Q: The target is the Retrovirus-related Pol polyprotein from transposon TNT 1-94, from rosids.

Target sequence: MKDLGPAKKILGMQIMRDKQKGVLQLSQAEYINRVLQRFNMEKAKRDSTPLASHFRLSKDQSPQTKEEEEIMAKILYASSIGSLMYAMVCTRPDIGYAVGVVSRFMSNPGKAHWEAVKWILRYLRGNKEKCLCFSKGELKV

Starting minibinder: GDEEIKIAVKIKFKRMDIMLKQFKKAGVSEKKLKNLKKDISDVLYEIEENYKNYTYDELPEILAKKIIKVGIKHFQ

Folding the sequences together gives this model.
């Protein structure tokens, strides 16, 4: 019987592998914590879904006044979307639809679009320990 | 090791296909999906070819930065 190796950190992921059983586990709790910290969301309330149904986002919610434009100029919307895309590609396919929705507004985001991004971040905070597990067939790459 | 990096890159290719299907469902155009797939694939190939030029701690930030740049390019 061969021992399980210790967890390894590769490309920002925690990787645990048992080659005999053909099991691979991937998680990104540390990366997700850094994203939350970057956007001041590490103590935000938790959300149970990747995006709430009340978010009906459209271009009509883009900034309409100079005051709104100045507020949105202080928000790193594109950086937040990119950070979420990295998590999505790596370990969190569950946020894919939500990220896809908010990504459509990167050219001129408004407050409603940013609230939707914050909802995704709060969802990640609530389950940052979630991992992907792969069986033997999924390791044939 | 080298094997783990190659496995991680191949897993990201599989996850990219899932992401692109979800983006399509969310209303992202087919033209943007094709261009995203190409550009993200190019980033993954670059990492696979050049990962030895970076430390393990640098790679996630470099990959995230490159993906952010791809997103900005295609969604403005």

A: Every structure and binding outcome here comes from computation rather than measurement.

Q: How would you rate I7P+I40D+Q76N as a change to the binder?

A: Harmful, by prediction. The original residues only graze the target: I7 at target R17 and L24, I40 at M85, and Q76 at S107. The mutant cannot be placed reliably. Proline in helix 1 or a charge in helix 2 could disturb the fold, but their effects cannot be separated. The start remains the working design.

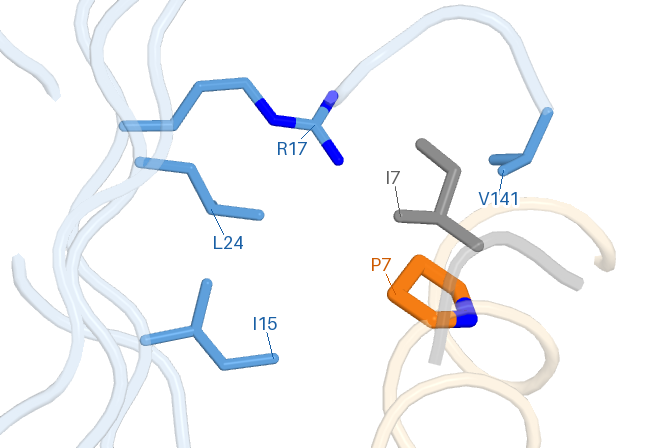
I7P, overlaid on the earlier pose, near target R17 and L24, with old side chains gray, new ones orange and target residues blue throughout. Dashes in these pictures mark polar contacts in a single prediction; only those that persist from model to model count as bonds in the text.

Q: Should R15S+A26L+I68N bind worse than the working design?

A: Yes, it is predicted to bind worse. Binder R15 lies against target V89, A26 against Y97, G100 and V101, and I68 against S79 and G82. The mutant has no dependable pose, so the cause is uncertain, though leucine may crowd the space alanine occupies.

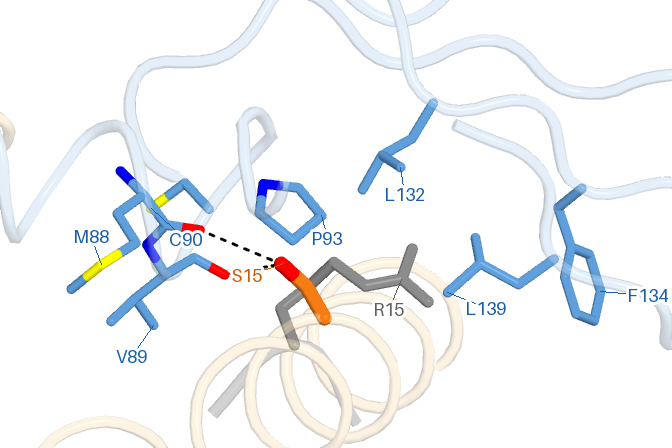
R15S near target V89, C90 and P93.

Q: What would you anticipate from P60D?

A: A predicted improvement. Binder P60, in helix 3, rests on target loop residues L11 and G12. Aspartate hydrogen-bonds to their backbone and also reaches target K9. A carboxylate probably suits this spot because it accepts hydrogen bonds beside a positive side chain, which proline's ring cannot do. P60D enters the working design.

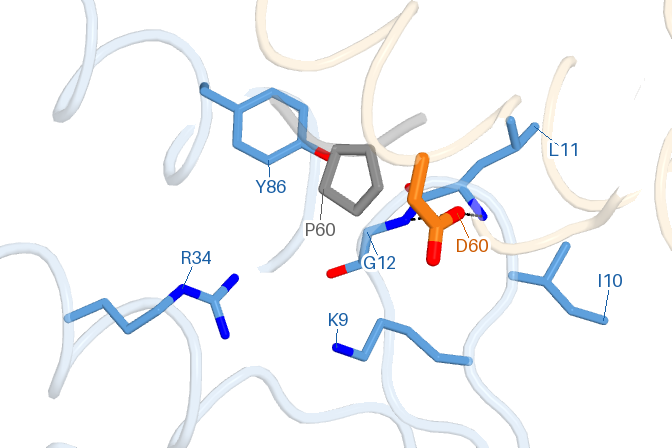
P60D with target K9, L11 and G12.

Q: What does L44F do to binding?

A: Nothing notable in the model. Binder L44, in helix 2, makes no consistent target contact, and phenylalanine merely brushes target V89. The position seems too peripheral to matter much, and leucine stays.

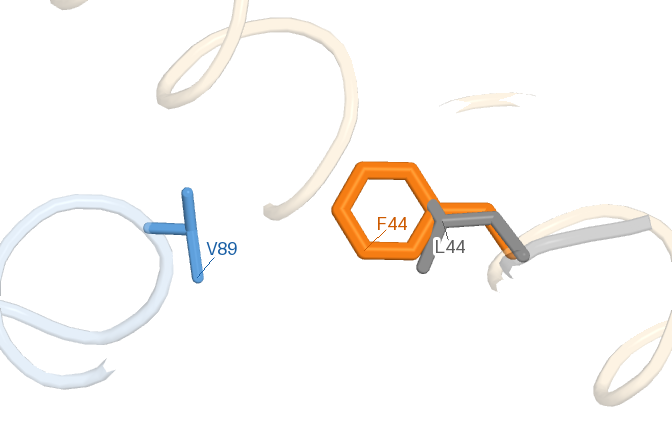
L44F near target V89.

Q: How does A8I rate?

A: Most likely harmful, the model suggests. Binder A8, in helix 1, sits against target L11. Isoleucine adds target M13 and I15, but binder M19 loses target M85 and binder D60 loses target K9. The branched side chain may shift the binder at the expense of contacts elsewhere.

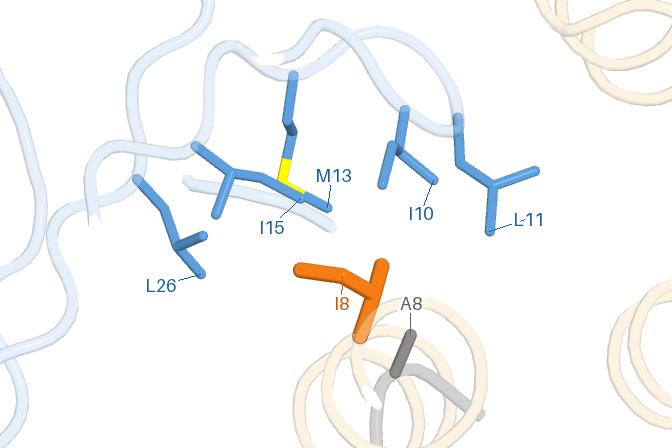
A8I with target L11, M13 and I15.

Q: Would A26V+A64V+I68W fall behind the working design?

A: Yes, far behind in predicted binding. Binder A26 nestles against target Y97, G100 and V101, with a backbone hydrogen bond to R104. Binder A64 meets target Y86, and I68 meets G82 and S83. Each substitution adds bulk against a target helix, and no reliable pose emerges. Crowding is plausible, but no single substitution can be blamed.

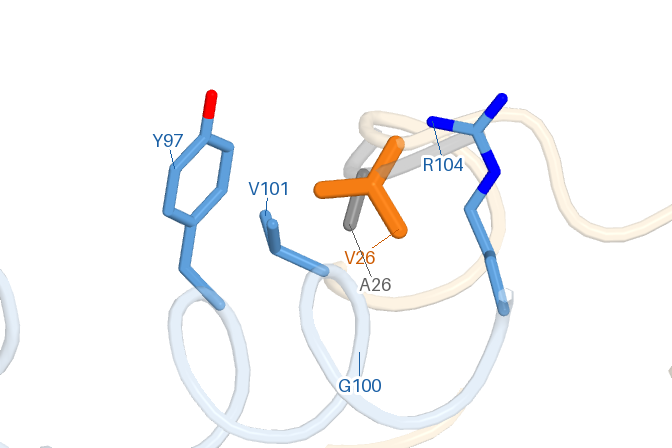
A26V beside target Y97, G100, V101 and R104.

Q: What outcome would you expect with R15N?

A: A large predicted improvement. Binder R15, in helix 1, leans on target V89 and P93. Asparagine keeps both and hydrogen-bonds to the backbone of target V89 and C90. Its short amide seems well sized to reach the backbone where that helix ends. Binder K10 and K14 also gain contact with target L139, and K10 bonds to the backbone of target K140. R15N joins P60D in the working design.

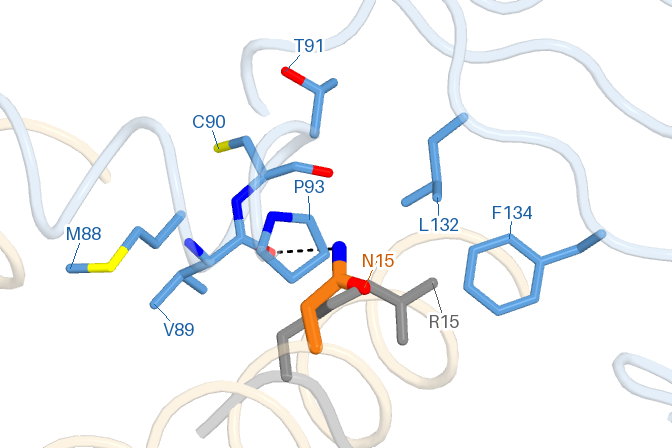
R15N with target V89, C90 and P93.

Q: What is the effect of I11L+K25W+I67M?

A: It weakens predicted binding. Binder I11 fills a hydrophobic patch of target M13, L26, F134 and L139, whereas leucine reaches only L26 and L139. Binder W25 meets target Y97 just as lysine does, and M67 keeps target Y86 but loses M85. Thinner packing may explain the decline, though the substitutions are not tested apart.

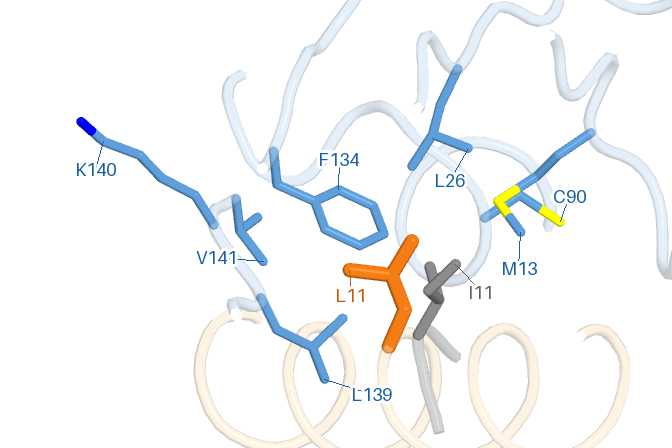
I11L among target M13, L26, F134 and L139.

Q: How would you rate K12A?

A: As harmful, on the prediction. Binder K12 hydrogen-bonds to the backbone of target L11 and lies along L11 and V89. Alanine loses the bond and scarcely reaches V89, suggesting that lysine's length, its amino tip or both are useful.

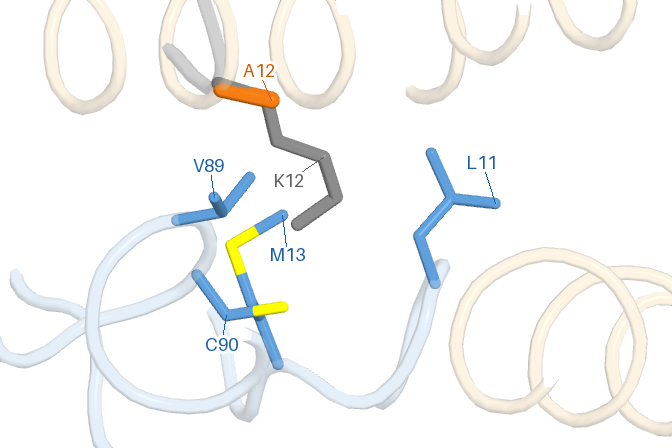
K12A near target L11 and V89.

Q: Should K12M bind worse than the working design?

A: Yes, worse in the model. Methionine offers similar length and touches target V89 and C90, but it too lacks the bond to target L11. Together with alanine, this suggests that position 12 needs a hydrogen-bond donor as well as reach. Lysine stays.

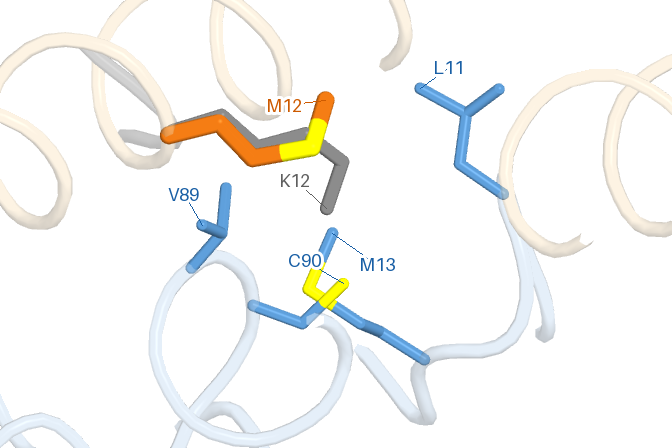
K12M with target L11, V89 and C90.

Q: What would you anticipate from I67F?

A: A predicted decline. Binder I67, in helix 3, contacts target M85 and Y86. Phenylalanine keeps Y86 but trades M85 for V89, while binder I40 and I72 lose target M85 and S79, respectively. With these neighbours, the ring may unsettle the surrounding packing.

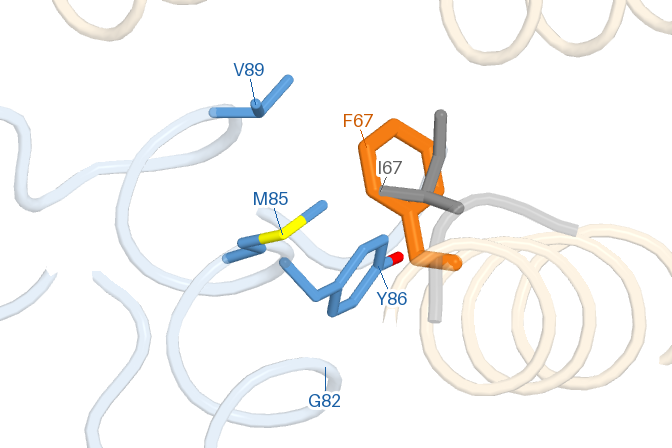
I67F with target M85, Y86 and V89.

Q: What does I18L+D60L+L63N do?

A: It lowers predicted binding. Binder position 18 touches target P93 either way. Leucine at 60 gives up the backbone bonds to target L11 and G12 and lies against Y31 and R34 instead. Asparagine at 63 keeps target Y86 but loses L11. Weaker hold on that loop is a plausible cause, without singling out either substitution.

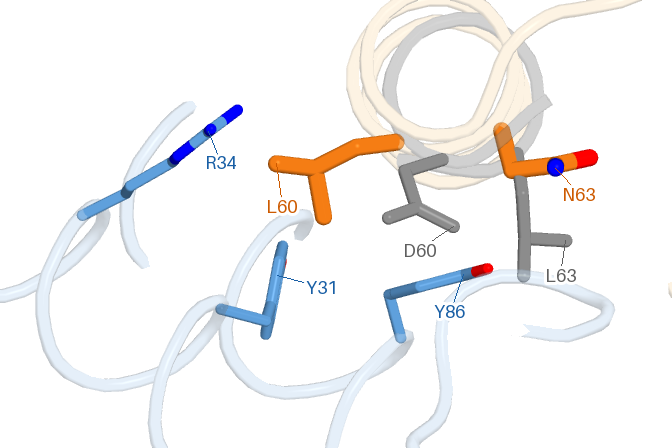
D60L and L63N near target Y31, R34 and Y86, with the old binder overlaid on the new pose.

Q: How does I11S rate?

A: Probably harmful, according to the model. In place of isoleucine's packing with target M13, L26, F134 and L139, serine only skims L26, C90 and L132. A small polar side chain likely leaves this hydrophobic patch underfilled.

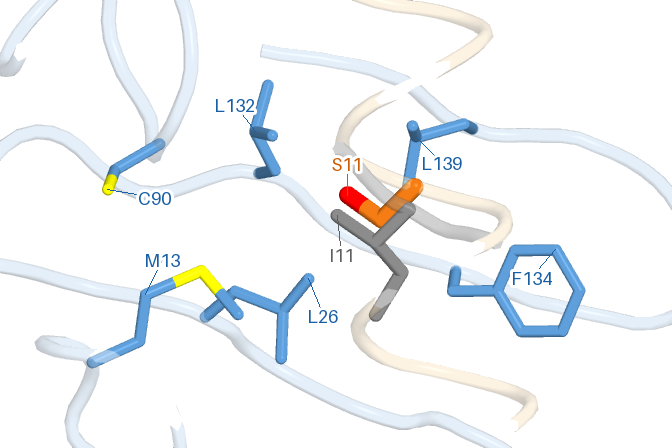
I11S among target M13, L26, F134 and L139.

Q: Would I7F+L59I+Q76N bind less well than the working design?

A: No, it is expected to bind about the same. Binder position 7 moves from target L139 to L24 and F134, I59 settles closer to target L11, and position 76 shifts from grazing target M106 to contacting A78. Binder K10 loses its bond to target K140, and binder I11 loses target M13. Gains and losses may cancel, and the mutant is not kept.

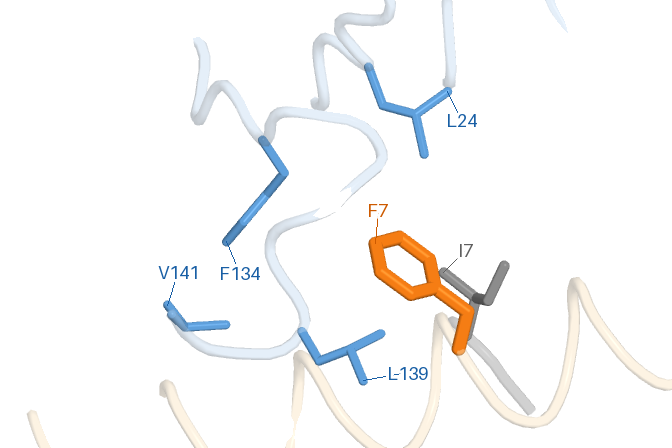
I7F with target L24, F134 and L139.

Q: What would you expect from D60F?

A: A steep predicted decline. Phenylalanine spreads across target L11, G12, Y31, R34 and Y86, yet cannot make aspartate's backbone hydrogen bonds. Binder K10 also loses target L139 and K140. As the proline and leucine versions suggest too, nonpolar contact here seems a poor replacement for a carboxylate.

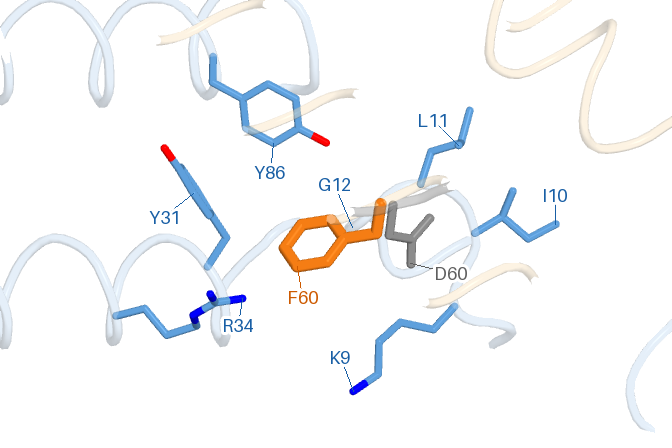
D60F with target L11, G12, Y31, R34 and Y86.

Q: What does K10Q do to binding?

A: Predicted binding holds steady. Like lysine, glutamine at binder position 10 touches target L139 and hydrogen-bonds to the backbone of target K140. The positive charge appears dispensable, but with no gain the working design keeps lysine.

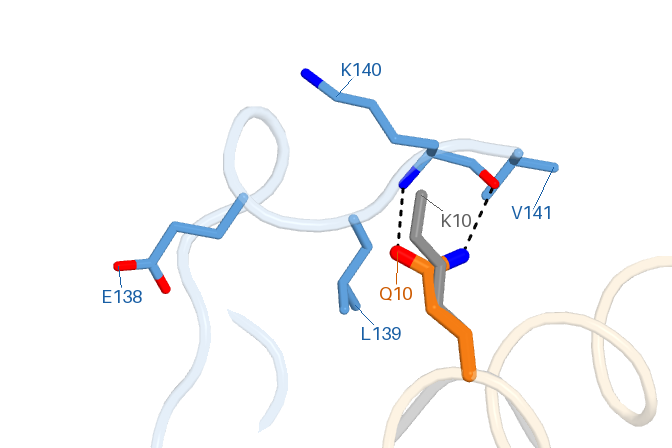
K10Q with target L139 and K140.

Q: How would you rate Y56D+I67F+I68E?

A: Beneficial, by prediction. In helix 3, binder Y56 only grazes target K9, while aspartate sits against it. Binder F67 keeps isoleucine's contacts with target M85 and Y86 and adds G82 and V89. Position 68 shifts from target G82 and S83 to A78 and S79, and binder K14 gains a bond to the backbone of target E138.

Since I67F alone is predicted to hurt, the gain depends on at least one of its companions. Added negative charge may suit the basic surface around target K9, or the shift at 68 may make room for the ring. The whole set enters the working design.

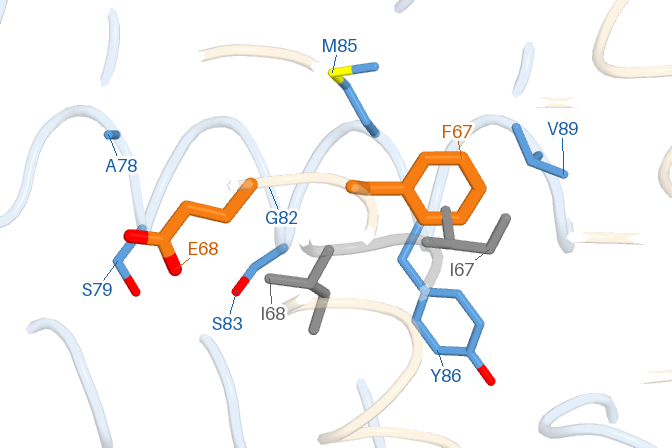
I67F and I68E along target A78, S79, G82, M85, Y86 and V89.

Q: Should F67Y bind worse than the working design?

A: Yes, it is predicted to be far worse. Tyrosine keeps target G82, M85 and Y86 but loses V89. Binder K14 loses its bond to target E138, and binder D57 its salt bridge with target K9. The hydroxyl may be hard to accommodate on this largely nonpolar surface, displacing the binder.

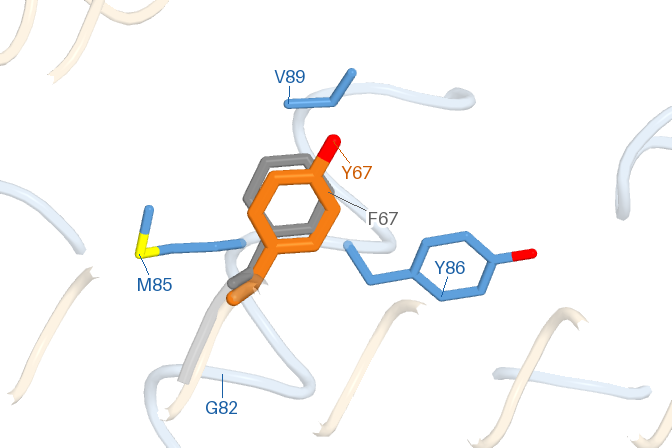
F67Y with target G82, M85, Y86 and V89.

Q: What would you anticipate from A8G+K14S+A26E?

A: A large predicted decline. Binder G8 hardly reaches target L11, on which alanine rests, and S14 loses lysine's contacts with target E138 and L139. Binder E26 forms a salt bridge with target R104 but gives up the backbone bond to it and the contact with G100. Glycine may also loosen helix 1. The salt bridge does not rescue the combination, and the blame cannot be apportioned.

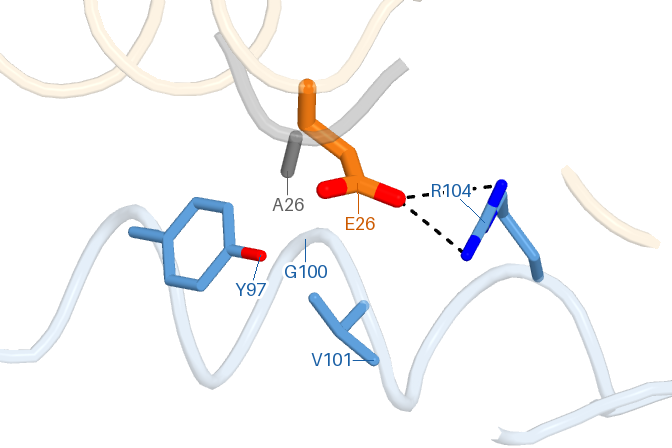
A26E with target Y97, G100, V101 and R104.

Q: Which design comes out best overall?

A: The one carrying R15N+Y56D+P60D+I67F+I68E, which is predicted to bind far better than the start, with a confidently modelled interface.

Final sequence: GDEEIKIAVKIKFKNMDIMLKQFKKAGVSEKKLKNLKKDISDVLYEIEENYKNYTDDELDEILAKKFEKVGIKHFQ

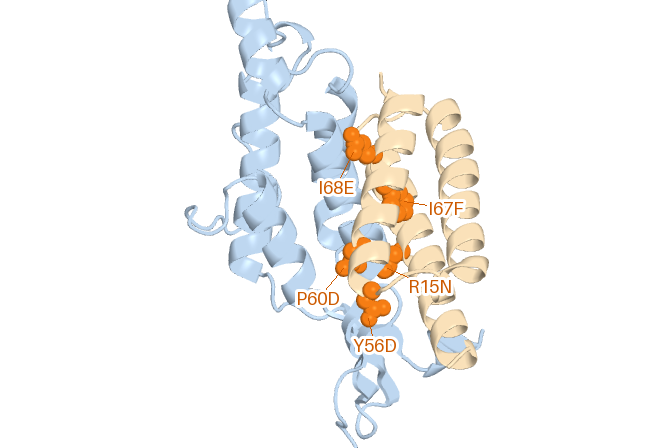
The final complex, with the target pale blue, the binder pale orange and side chains that differ from the start as orange spheres.

Q: What does this target want from a binder?

A: The predictions favor short polar side chains at key sites, surrounded by close-fitting packing. In binder helix 1, that means asparagine at 15 for the backbone of target V89 and C90, lysine at 12 for the backbone of target L11, and isoleucine at 11 for the patch around target L26 and F134. Binder M19 and F23, never varied, cover target M88. Alanine is favored at 8 and probably at 26, although 26 changes only in combinations.

In helix 3, the predictions favor acidic residues facing the target's basic ones. In the final model, binder D60 forms salt bridges with target K9 and R34 and a hydrogen bond to Y86, with binder D57 and E61 adding further salt bridges. Phenylalanine at 67 suits target M85, Y86 and V89, but is favored only in the mutant that also has D56 and E68.

Binder positions 10 and 44 tolerate the substitutions tried. The predictions argue against nonpolar residues at 12 or 60, serine at 11, tyrosine at 67 and added bulk at 8 or, less certainly, 26. Extra contact is not enough if it costs the hydrogen bonds and packing already in place.